# Mutating a minibinder against a UBC core domain-containing protein

The target was a UBC core domain-containing protein from Chloroflexota.

Target sequence: MSTRLKRVKAEVFDLLAPEFGTEKGRVSFDTEEGLWVCVRQLEIPRALTPDGDGRVDILLLVPSTYPQIPPDGFYCDQTLRLSGHYFVPMGFSATTGSISQQLRESGWNWYCAHSEKRQEVAARWRPHADHRKGDNLHRYLLLCLSILGTEGKRRTL

Starting binder sequence: MSFLNFSSSISSVYSALSKYLSDEDRALLRLLIEIPIEKGKKEEDVKKYFKRFLKNNKEKYPDFDYDKALKEL

In silico complex, binder last:
């Protein structure tokens, strides 16, 4: 079992599933390699969603060197109405067959932070040997949700 | 893997294909199939995602019989 898979499994069972997934399939992950984690039916500001329902599935792609490197943004099953202050849509890669292009073709839009924001996250990223302490996927997801919350306030003004 | 009981054709093609795939491509294929199943998509819709994966990766694994797999799905 790879270091990534061991860490992702621990974080899903100990942190993500208890908070976000009381039903089967609400929090799922790649049980073989730890490449991805999906949290379904997360609440975000209604103004950000096309139909105004405020419910989205969020997919995190986990780098092979996780936990040393955080995910690079998030994927969402909706086309979000974002200002571009932090997250921008990255669904226009020219590389045929890339993972992001194949995900987009299956309805997963990639939202990535501006390079300055990514550099700030990377500089502050402090994983701990204990997956419950320091930075982890749970804290990363909460960061994404916090930024989306701020986006929602801007939309309603 | 939950999709193994979802569709015998999906399971059969996955088993044949998975031995050729890199770890990353196998994980991607599982993601593309498992999430729609968890969302309650119909077998035919899930097969469309699998067929798209086969077409996108056709040149990457030349020893795999893509034509046979596409007919089985």
């Amino acid at each position: 079992m790879s270091t990534r898979l061991k860490r992702v499994k621990a974080e899903v069972f100990d942190l993500l599933a208890p908070e976000f997934g009381t039903e089967k399939g609400r929090v799922s992950f790649d049980t073989e390699e730890g490449l991805w984690v999906c949290v379904r039916q997360l609440e975000i500001p209604r103004a950000l969603t096309p139909d105004g329902d405020g419910r989205v599935d969020i997919l995190l792609l986990v780098p092979s060197t996780y936990p040393q490197i955080p995910p690079d943004g998030f994927y969402c099953d909706q086309t979000l109405r974002l200002s571009g202050h932090y997250f921008v849509p990255m669904g226009f890669s020219a590389t045929t067959g890339s993972i992001s292009q194949q995900l987009r073709e299956s309805g997963w839009n990639w939202y990535c932070a501006h390079s300055e924001k990514r550099q700030e996250v990377a500089a502050r990223w402090r994983p701990h040997a204990d997956h419950r302490k320091g930075d982890n996927l749970h804290r990363y997801l909460l960061l994404c949700l916090s930024i989306l919350g701020t986006e929602g306030k801007r939309r309603t003004l | 893997m939950s999709f193994l009981n979802f569709s015998s054709s999906i399971s059969s093609v996955y088993s044949a294909l998975s031995k050729y795939l890199s770890d990353e491509d196998r994980a991607l294929l599982r993601l593309l199939i498992e999430i729609p199943i968890e969302k309650g998509k119909k077998e035919e819709d899930v097969k469309k995602y699998f067929k798209r994966f086969l077409k996108n990766n056709k040149e990457k694994y030349p020893d795999f019989d893509y034509d046979k797999a596409l007919k089985e799905l």

Every binding outcome here was computed from predicted structures; nothing was measured.

## Around the target helix

Round 1 made two mutations in the binder, N to M at position 57 and Y to F at position 66. With both, the complex was predicted to be more stable, and this design became the parent. In helix 3, N57 had hydrogen-bonded to target Q102, whereas M57 only grazed target G97 and Q102. Position 66, in helix 4, made no lasting contact before or after. The contacts did not explain the gain, and neither mutation could be credited alone.

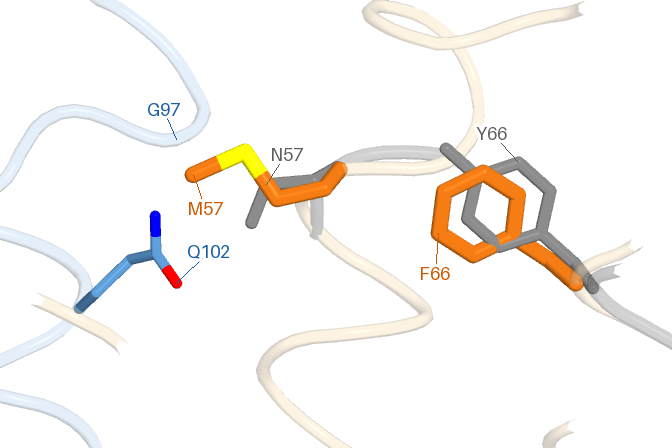
N to M at position 57 and Y to F at position 66, with old side chains gray, new ones orange, and target G97 and Q102 blue. Dashes in these pictures mark polar contacts in a single prediction; the text goes by what most predictions agree on, which may be fewer bonds.

Round 2 changed L to S at position 28, in helix 2. Predicted binding deteriorated sharply, and the parent was kept. L28 had rested against target I99, Q102 and L103; with serine, the binder could not be placed reliably. A small polar group probably could not cover this largely hydrophobic patch.

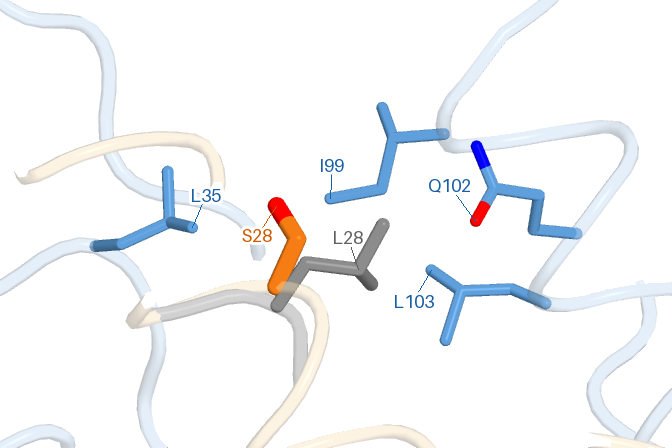
L to S at position 28, with target L35, I99, Q102 and L103.

## The two ends of helix 2

Round 3 changed E to V at position 24. The variant's predicted affinity was lower than the parent's, and it was dropped. Both side chains only brushed target L35, so the contacts offered no explanation. Valine's poor fit to helical backbones may have contributed.

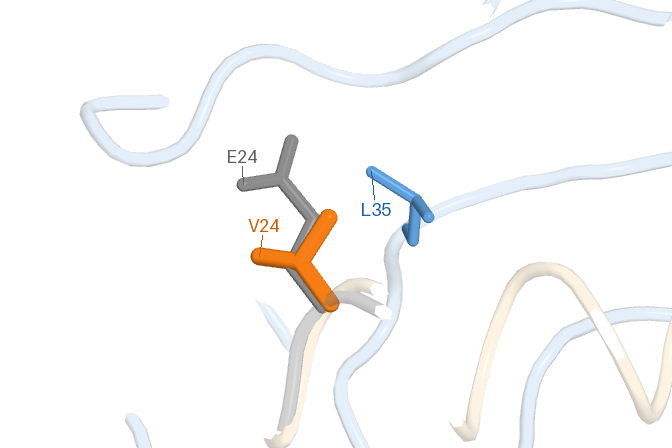
E to V at position 24, with target L35.

Round 4 combined E to K at position 38 with R to S at position 52. The model indicated impaired binding, and neither was kept. Binder E38 had hydrogen-bonded to target S28 and made a backbone hydrogen bond with target R40; lysine scarcely reached either. In helix 3, R52 had lain against target E105 and bonded to its backbone, while serine offered only a hydrogen bond. Binder R30 also lost a hydrogen bond to target T31. Either mutation could have been responsible.

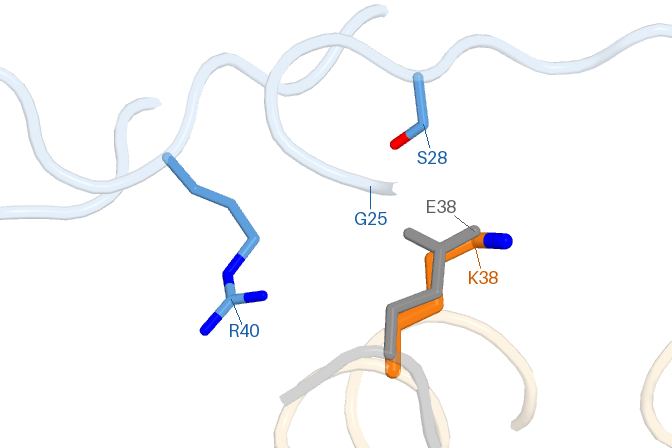
E to K at position 38, with target G25, S28 and R40.

Round 5 changed E to Q at position 38. With this mutation, the complex was expected to be about as stable as before, and the parent stayed. Glutamine gave up the hydrogen bond to target S28, leaned on target G25 and kept the backbone bond with target R40. Neither the negative charge nor the lost bond therefore seemed essential.

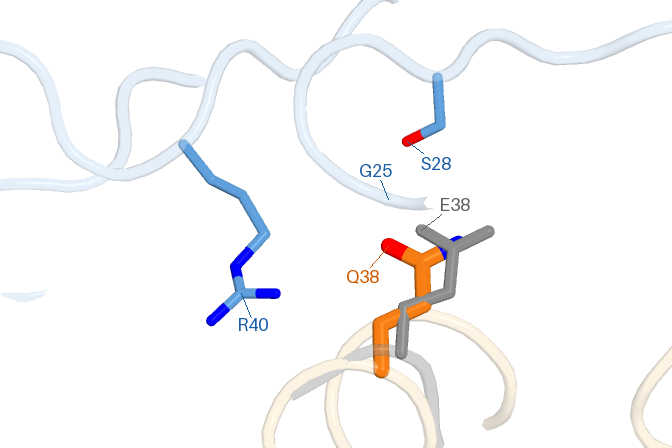
E to Q at position 38, with target G25, S28 and R40.

Round 6 changed R to M at position 26. Modelled binding deteriorated greatly, so arginine was retained. It had formed salt bridges with target E32 and E33, whereas methionine found no steady partner. Contacts from binder R30 to target T31 and from binder R52 to target E105 were also lost. A long side chain without positive charge apparently did little for this acidic stretch.

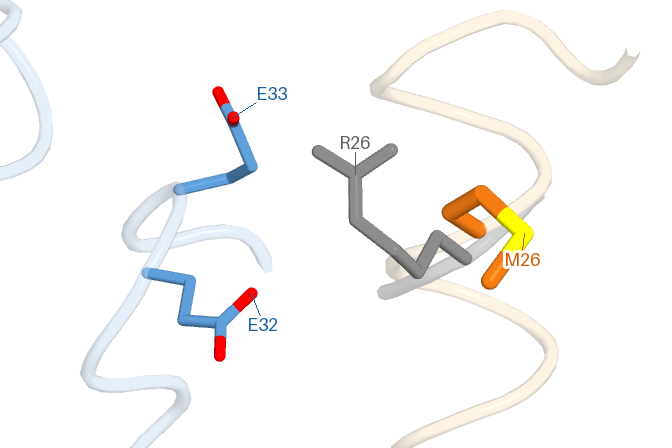
R to M at position 26, with target E32 and E33.

Round 7 changed A to G at position 27. Computed affinity was higher than the parent's, and the mutation was carried forward. Glycine lost alanine's packing against target E33 and L35 but kept the backbone hydrogen bond to target W36. Binder R26 and R30 lost their salt bridges to target E32, and R30 its bond to target T31. These losses did not explain the gain, although removing the methyl group may have let the helix settle more comfortably.

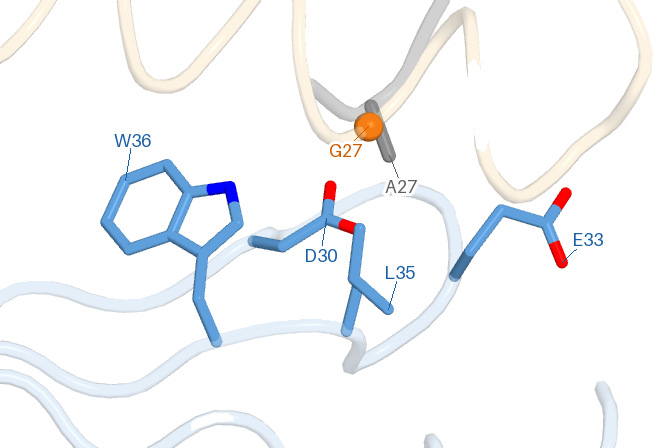
A to G at position 27, with target D30, E33, L35 and W36.

## The polar contacts of helices 2 and 3

Round 8 changed N to L at position 56, in helix 3. The prediction was severely impaired binding, and the mutation was discarded. N56 had packed against target Q102 and hydrogen-bonded to both it and target E105. The leucine variant had no dependable bound arrangement. Leucine is similar in size but lacks the amide, which suggested that this site needed hydrogen bonding.

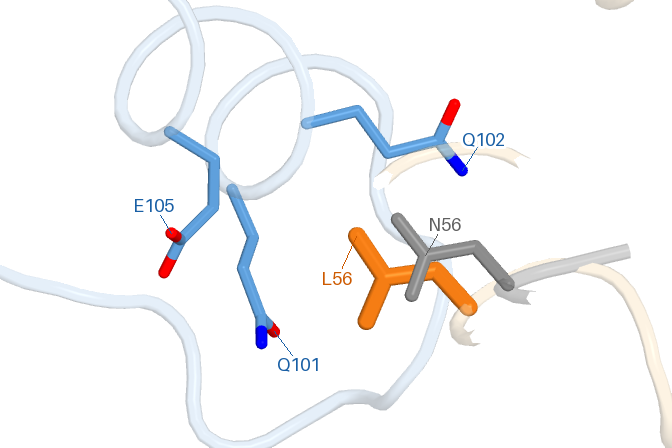
N to L at position 56, with target Q101, Q102 and E105.

Round 9 changed E to R at position 38. With arginine there, the complex was predicted to be far less stable, and the parent stood. The backbone bond with target R40 survived, while the hydrogen bond to target S28 became simple packing. Since glutamine had lost that bond without penalty, the likelier cause was a bulky positive group near target R40, consistent with the lysine variant in round 4.

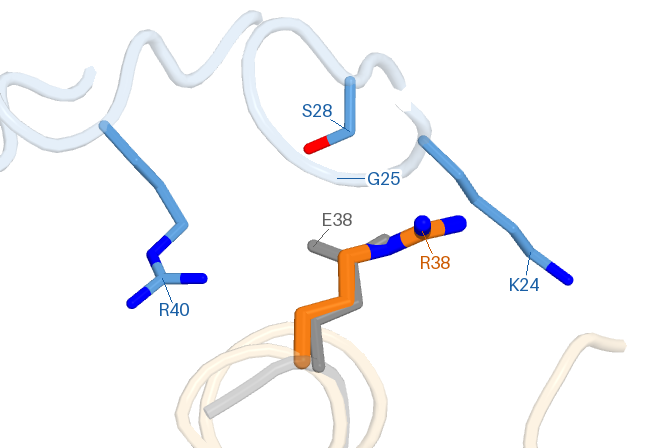
E to R at position 38, with target K24, G25, S28 and R40.

Round 10 changed M to L at position 57. Predicted binding deteriorated, and methionine stayed. Leucine still skimmed target Q102 but no longer reached target G97. Elsewhere, binder L28 lost its packing against target Q102, binder N56 its hydrogen bond to that residue, and binder L31 its contact with target L103. The branched side chain may have shifted the binder along the target helix.

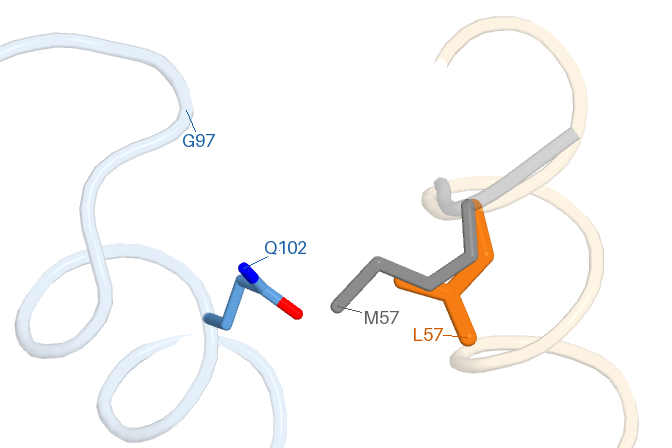
M to L at position 57, with target G97 and Q102.

Round 11 paired R to E at position 30 with R to N at position 52. Expected affinity was far lower than the parent's, and both were dropped. Binder R30 had formed a salt bridge with target D30 and lain against target E32, while binder R52 had engaged target E105. The variant had no well-defined position on the target. Repulsion between the new glutamate and the acidic patch was plausible, but the pairing left each mutation's share unknown.

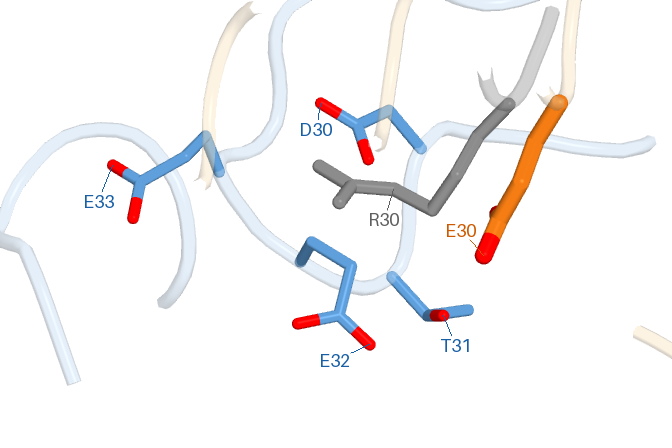
R to E at position 30, with target D30, T31, E32 and E33.

Round 12 combined E to D at position 24 with E to G at position 38. The calculation pointed to impaired binding, leaving the parent unchanged. Binder D24 replaced a faint contact with target L35 by a salt bridge to target R4. Binder G38 kept the backbone bond with target R40 but lost the bond to target S28. Binder R30 and I35 gained contacts with target T31 and W108, respectively. Both new residues favor helices less than glutamate does, which may have outweighed these additions.

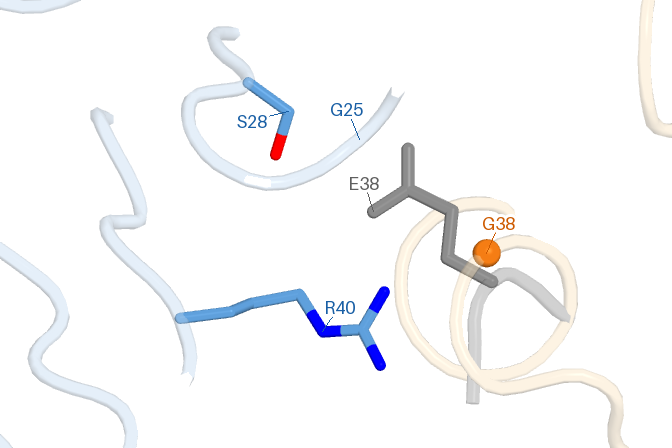
E to G at position 38, with target G25, S28 and R40.

## The middle of helix 2 and the face of helix 3

Round 13 changed L to I at position 31 and R to G at position 52. With both, the modelled complex was much less stable, and neither was kept. Isoleucine met the same target residues as leucine: W36, L59 and L103. Glycine lost the hold on target E105 and only grazed target Q102. Hydrogen bonds from binder G27 to target W36 and binder N56 to target E105 disappeared, despite new packing elsewhere. Altered branching, the missing arginine or a loosened helix 3 could each have contributed.

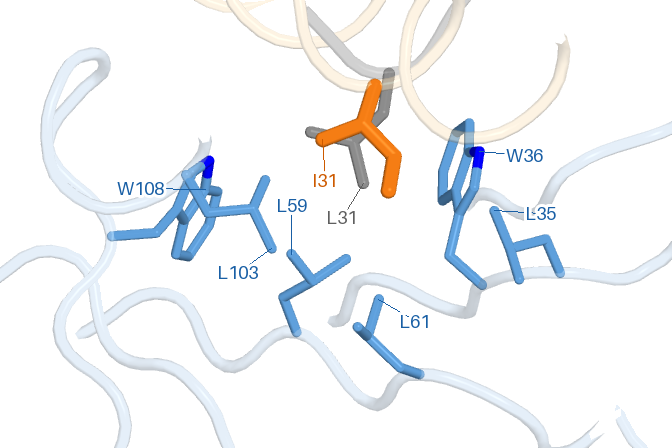
L to I at position 31, with target W36, L59, L103 and their neighbors.

Round 14 changed M to Y at position 57. Computed binding deteriorated, and the parent was retained. Unlike methionine, tyrosine packed against target Q102 and hydrogen-bonded to it, and binder R26 and R30 regained salt bridges to target E32. However, binder L28 lost contact with target Q102, and binder N56 lost its bonds to target Q102 and E105. The ring seemed to make its contacts at its neighbors' expense.

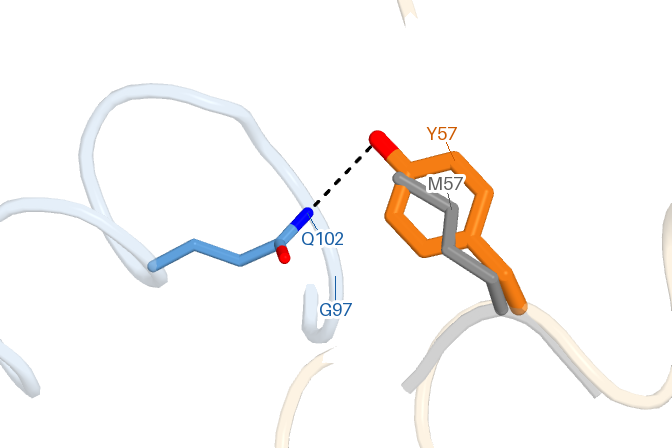
M to Y at position 57, with target G97 and Q102.

Round 15 changed Y to D at position 49, in helix 3. Predicted affinity was higher, and the variant became the parent. Both residues made only marginal contact with target S106, so the local contacts did not explain the gain. Binder R30 recovered its salt bridge to target E32, perhaps reflecting a small shift in how the binder sat.

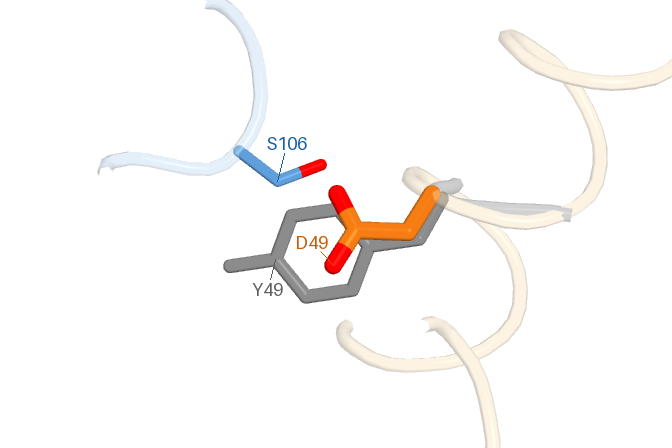
Y to D at position 49, with target S106.

## Along the binding face of helix 2

Round 16 changed I to M at position 35. The model indicated impaired binding, and isoleucine stayed. It had packed against both W36 and C38 on the target's strand, whereas methionine met only C38. The compact, branched side chain probably fitted beside the tryptophan better than a flexible one.

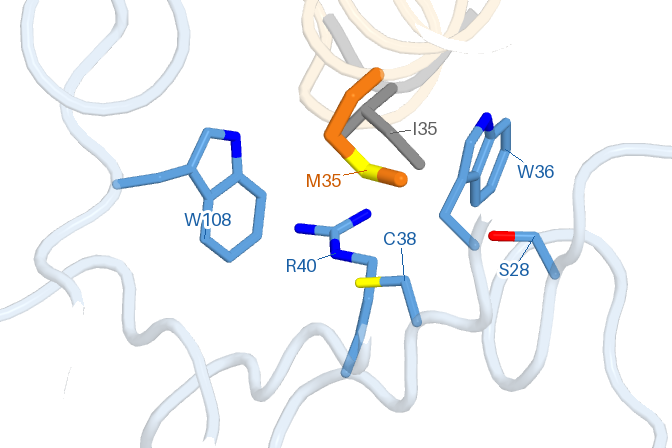
I to M at position 35, with target W36, C38 and their neighbors.

Round 17 changed K to Q at position 39. With glutamine there, the complex was expected to be far less stable, and the mutation was dropped. Lysine had lain along target R40 and formed salt bridges with target D57 and D77. Glutamine managed only a hydrogen bond to D57, and new packing of binder I35 against target W108 did not compensate. The acidic pair appeared to need a positive partner.

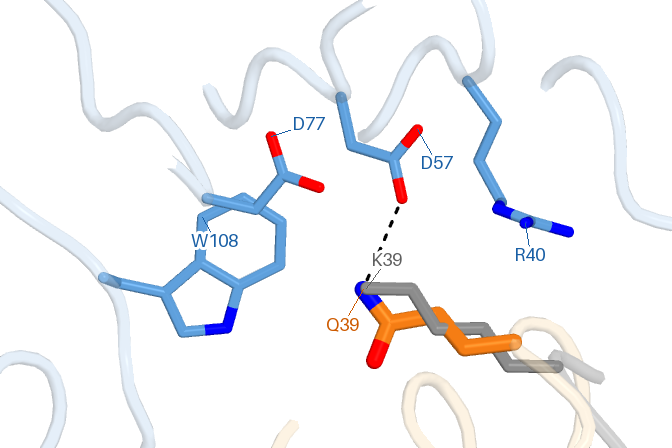
K to Q at position 39, with target R40, D57, D77 and W108.

Round 18 paired L to Y at position 28 with R to N at position 52. Predicted binding deteriorated, and the parent stood. Tyrosine kept target I99 and reached target L61 but left target Q102 and L103. Asparagine hydrogen-bonded to target E105 without arginine's packing or its bond to target S106. Binder L31 also lost target L103, and binder E38 its contacts with target G25 and R40. The ring may have displaced helix 2, though the two effects could not be separated.

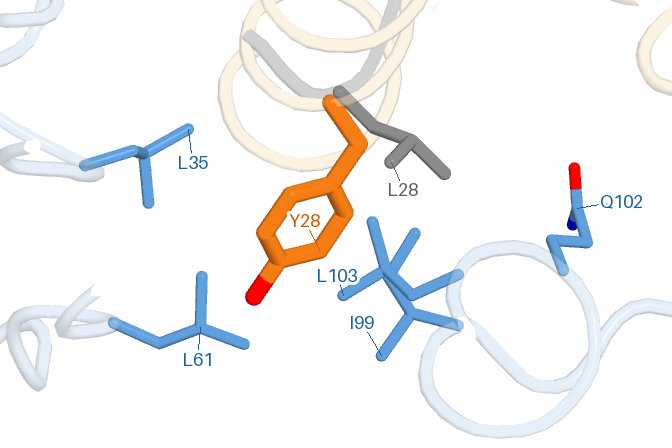
L to Y at position 28, with target L61, I99, Q102 and L103.

Round 19 changed R to N at position 30. Modelled affinity was far lower than the parent's, and arginine was kept. It had formed salt bridges with target D30 and E32; with asparagine, no reliable placement emerged. This single mutation supported what round 11 had only suggested, that the acidic patch needed a long, positive side chain here.

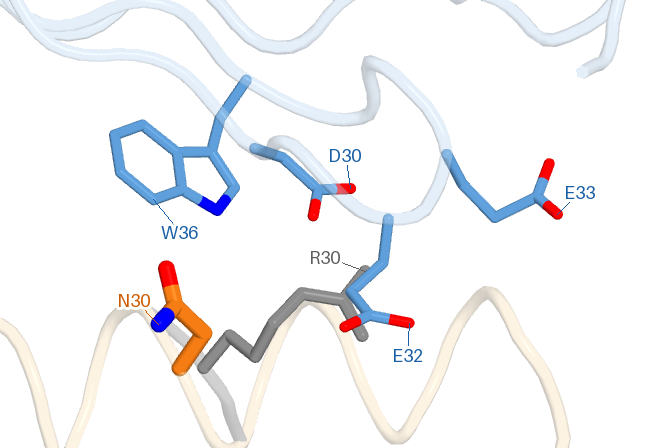
R to N at position 30, with target D30, E32, E33 and W36.

## The whole interface

The best design came from round 15 and was predicted to bind far better than the start, with a confidently modelled interface. It carried A to G at position 27, Y to D at position 49, N to M at position 57 and Y to F at position 66.

Final binder sequence: MSFLNFSSSISSVYSALSKYLSDEDRGLLRLLIEIPIEKGKKEEDVKKDFKRFLKNMKEKYPDFDFDKALKEL

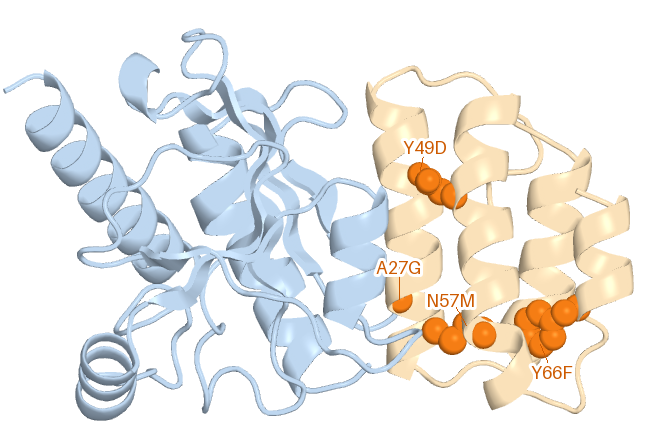
The final complex, with the target pale blue, the binder pale orange and side chains that differ from the start as orange spheres.

The predictions favored a helix 2 with aliphatic side chains flanked by positive charges. Binder L28, L31 and I35 covered the target surface formed by W36, C38, L59, I99 and L103. Binder R26 and R30 met target D30, E32 and E33, while binder K39 met target D57 and D77. In helix 3, the preference was for the amide of N56 beside target Q102 and E105, and for methionine over leucine or tyrosine at position 57. Binder R52 probably helped, although it was never mutated alone. Glycine at position 27 and aspartate at position 49 were favored for less clear reasons.

The predictions argued against removing the binder's positive charge at position 26, 30 or 39, or adding one at position 38, where glutamate and glutamine served about equally. They also disfavored valine at position 24, serine at 28, methionine at 35 and leucine at 56. Preserving the existing fit of charge and shape generally counted for more than adding a contact.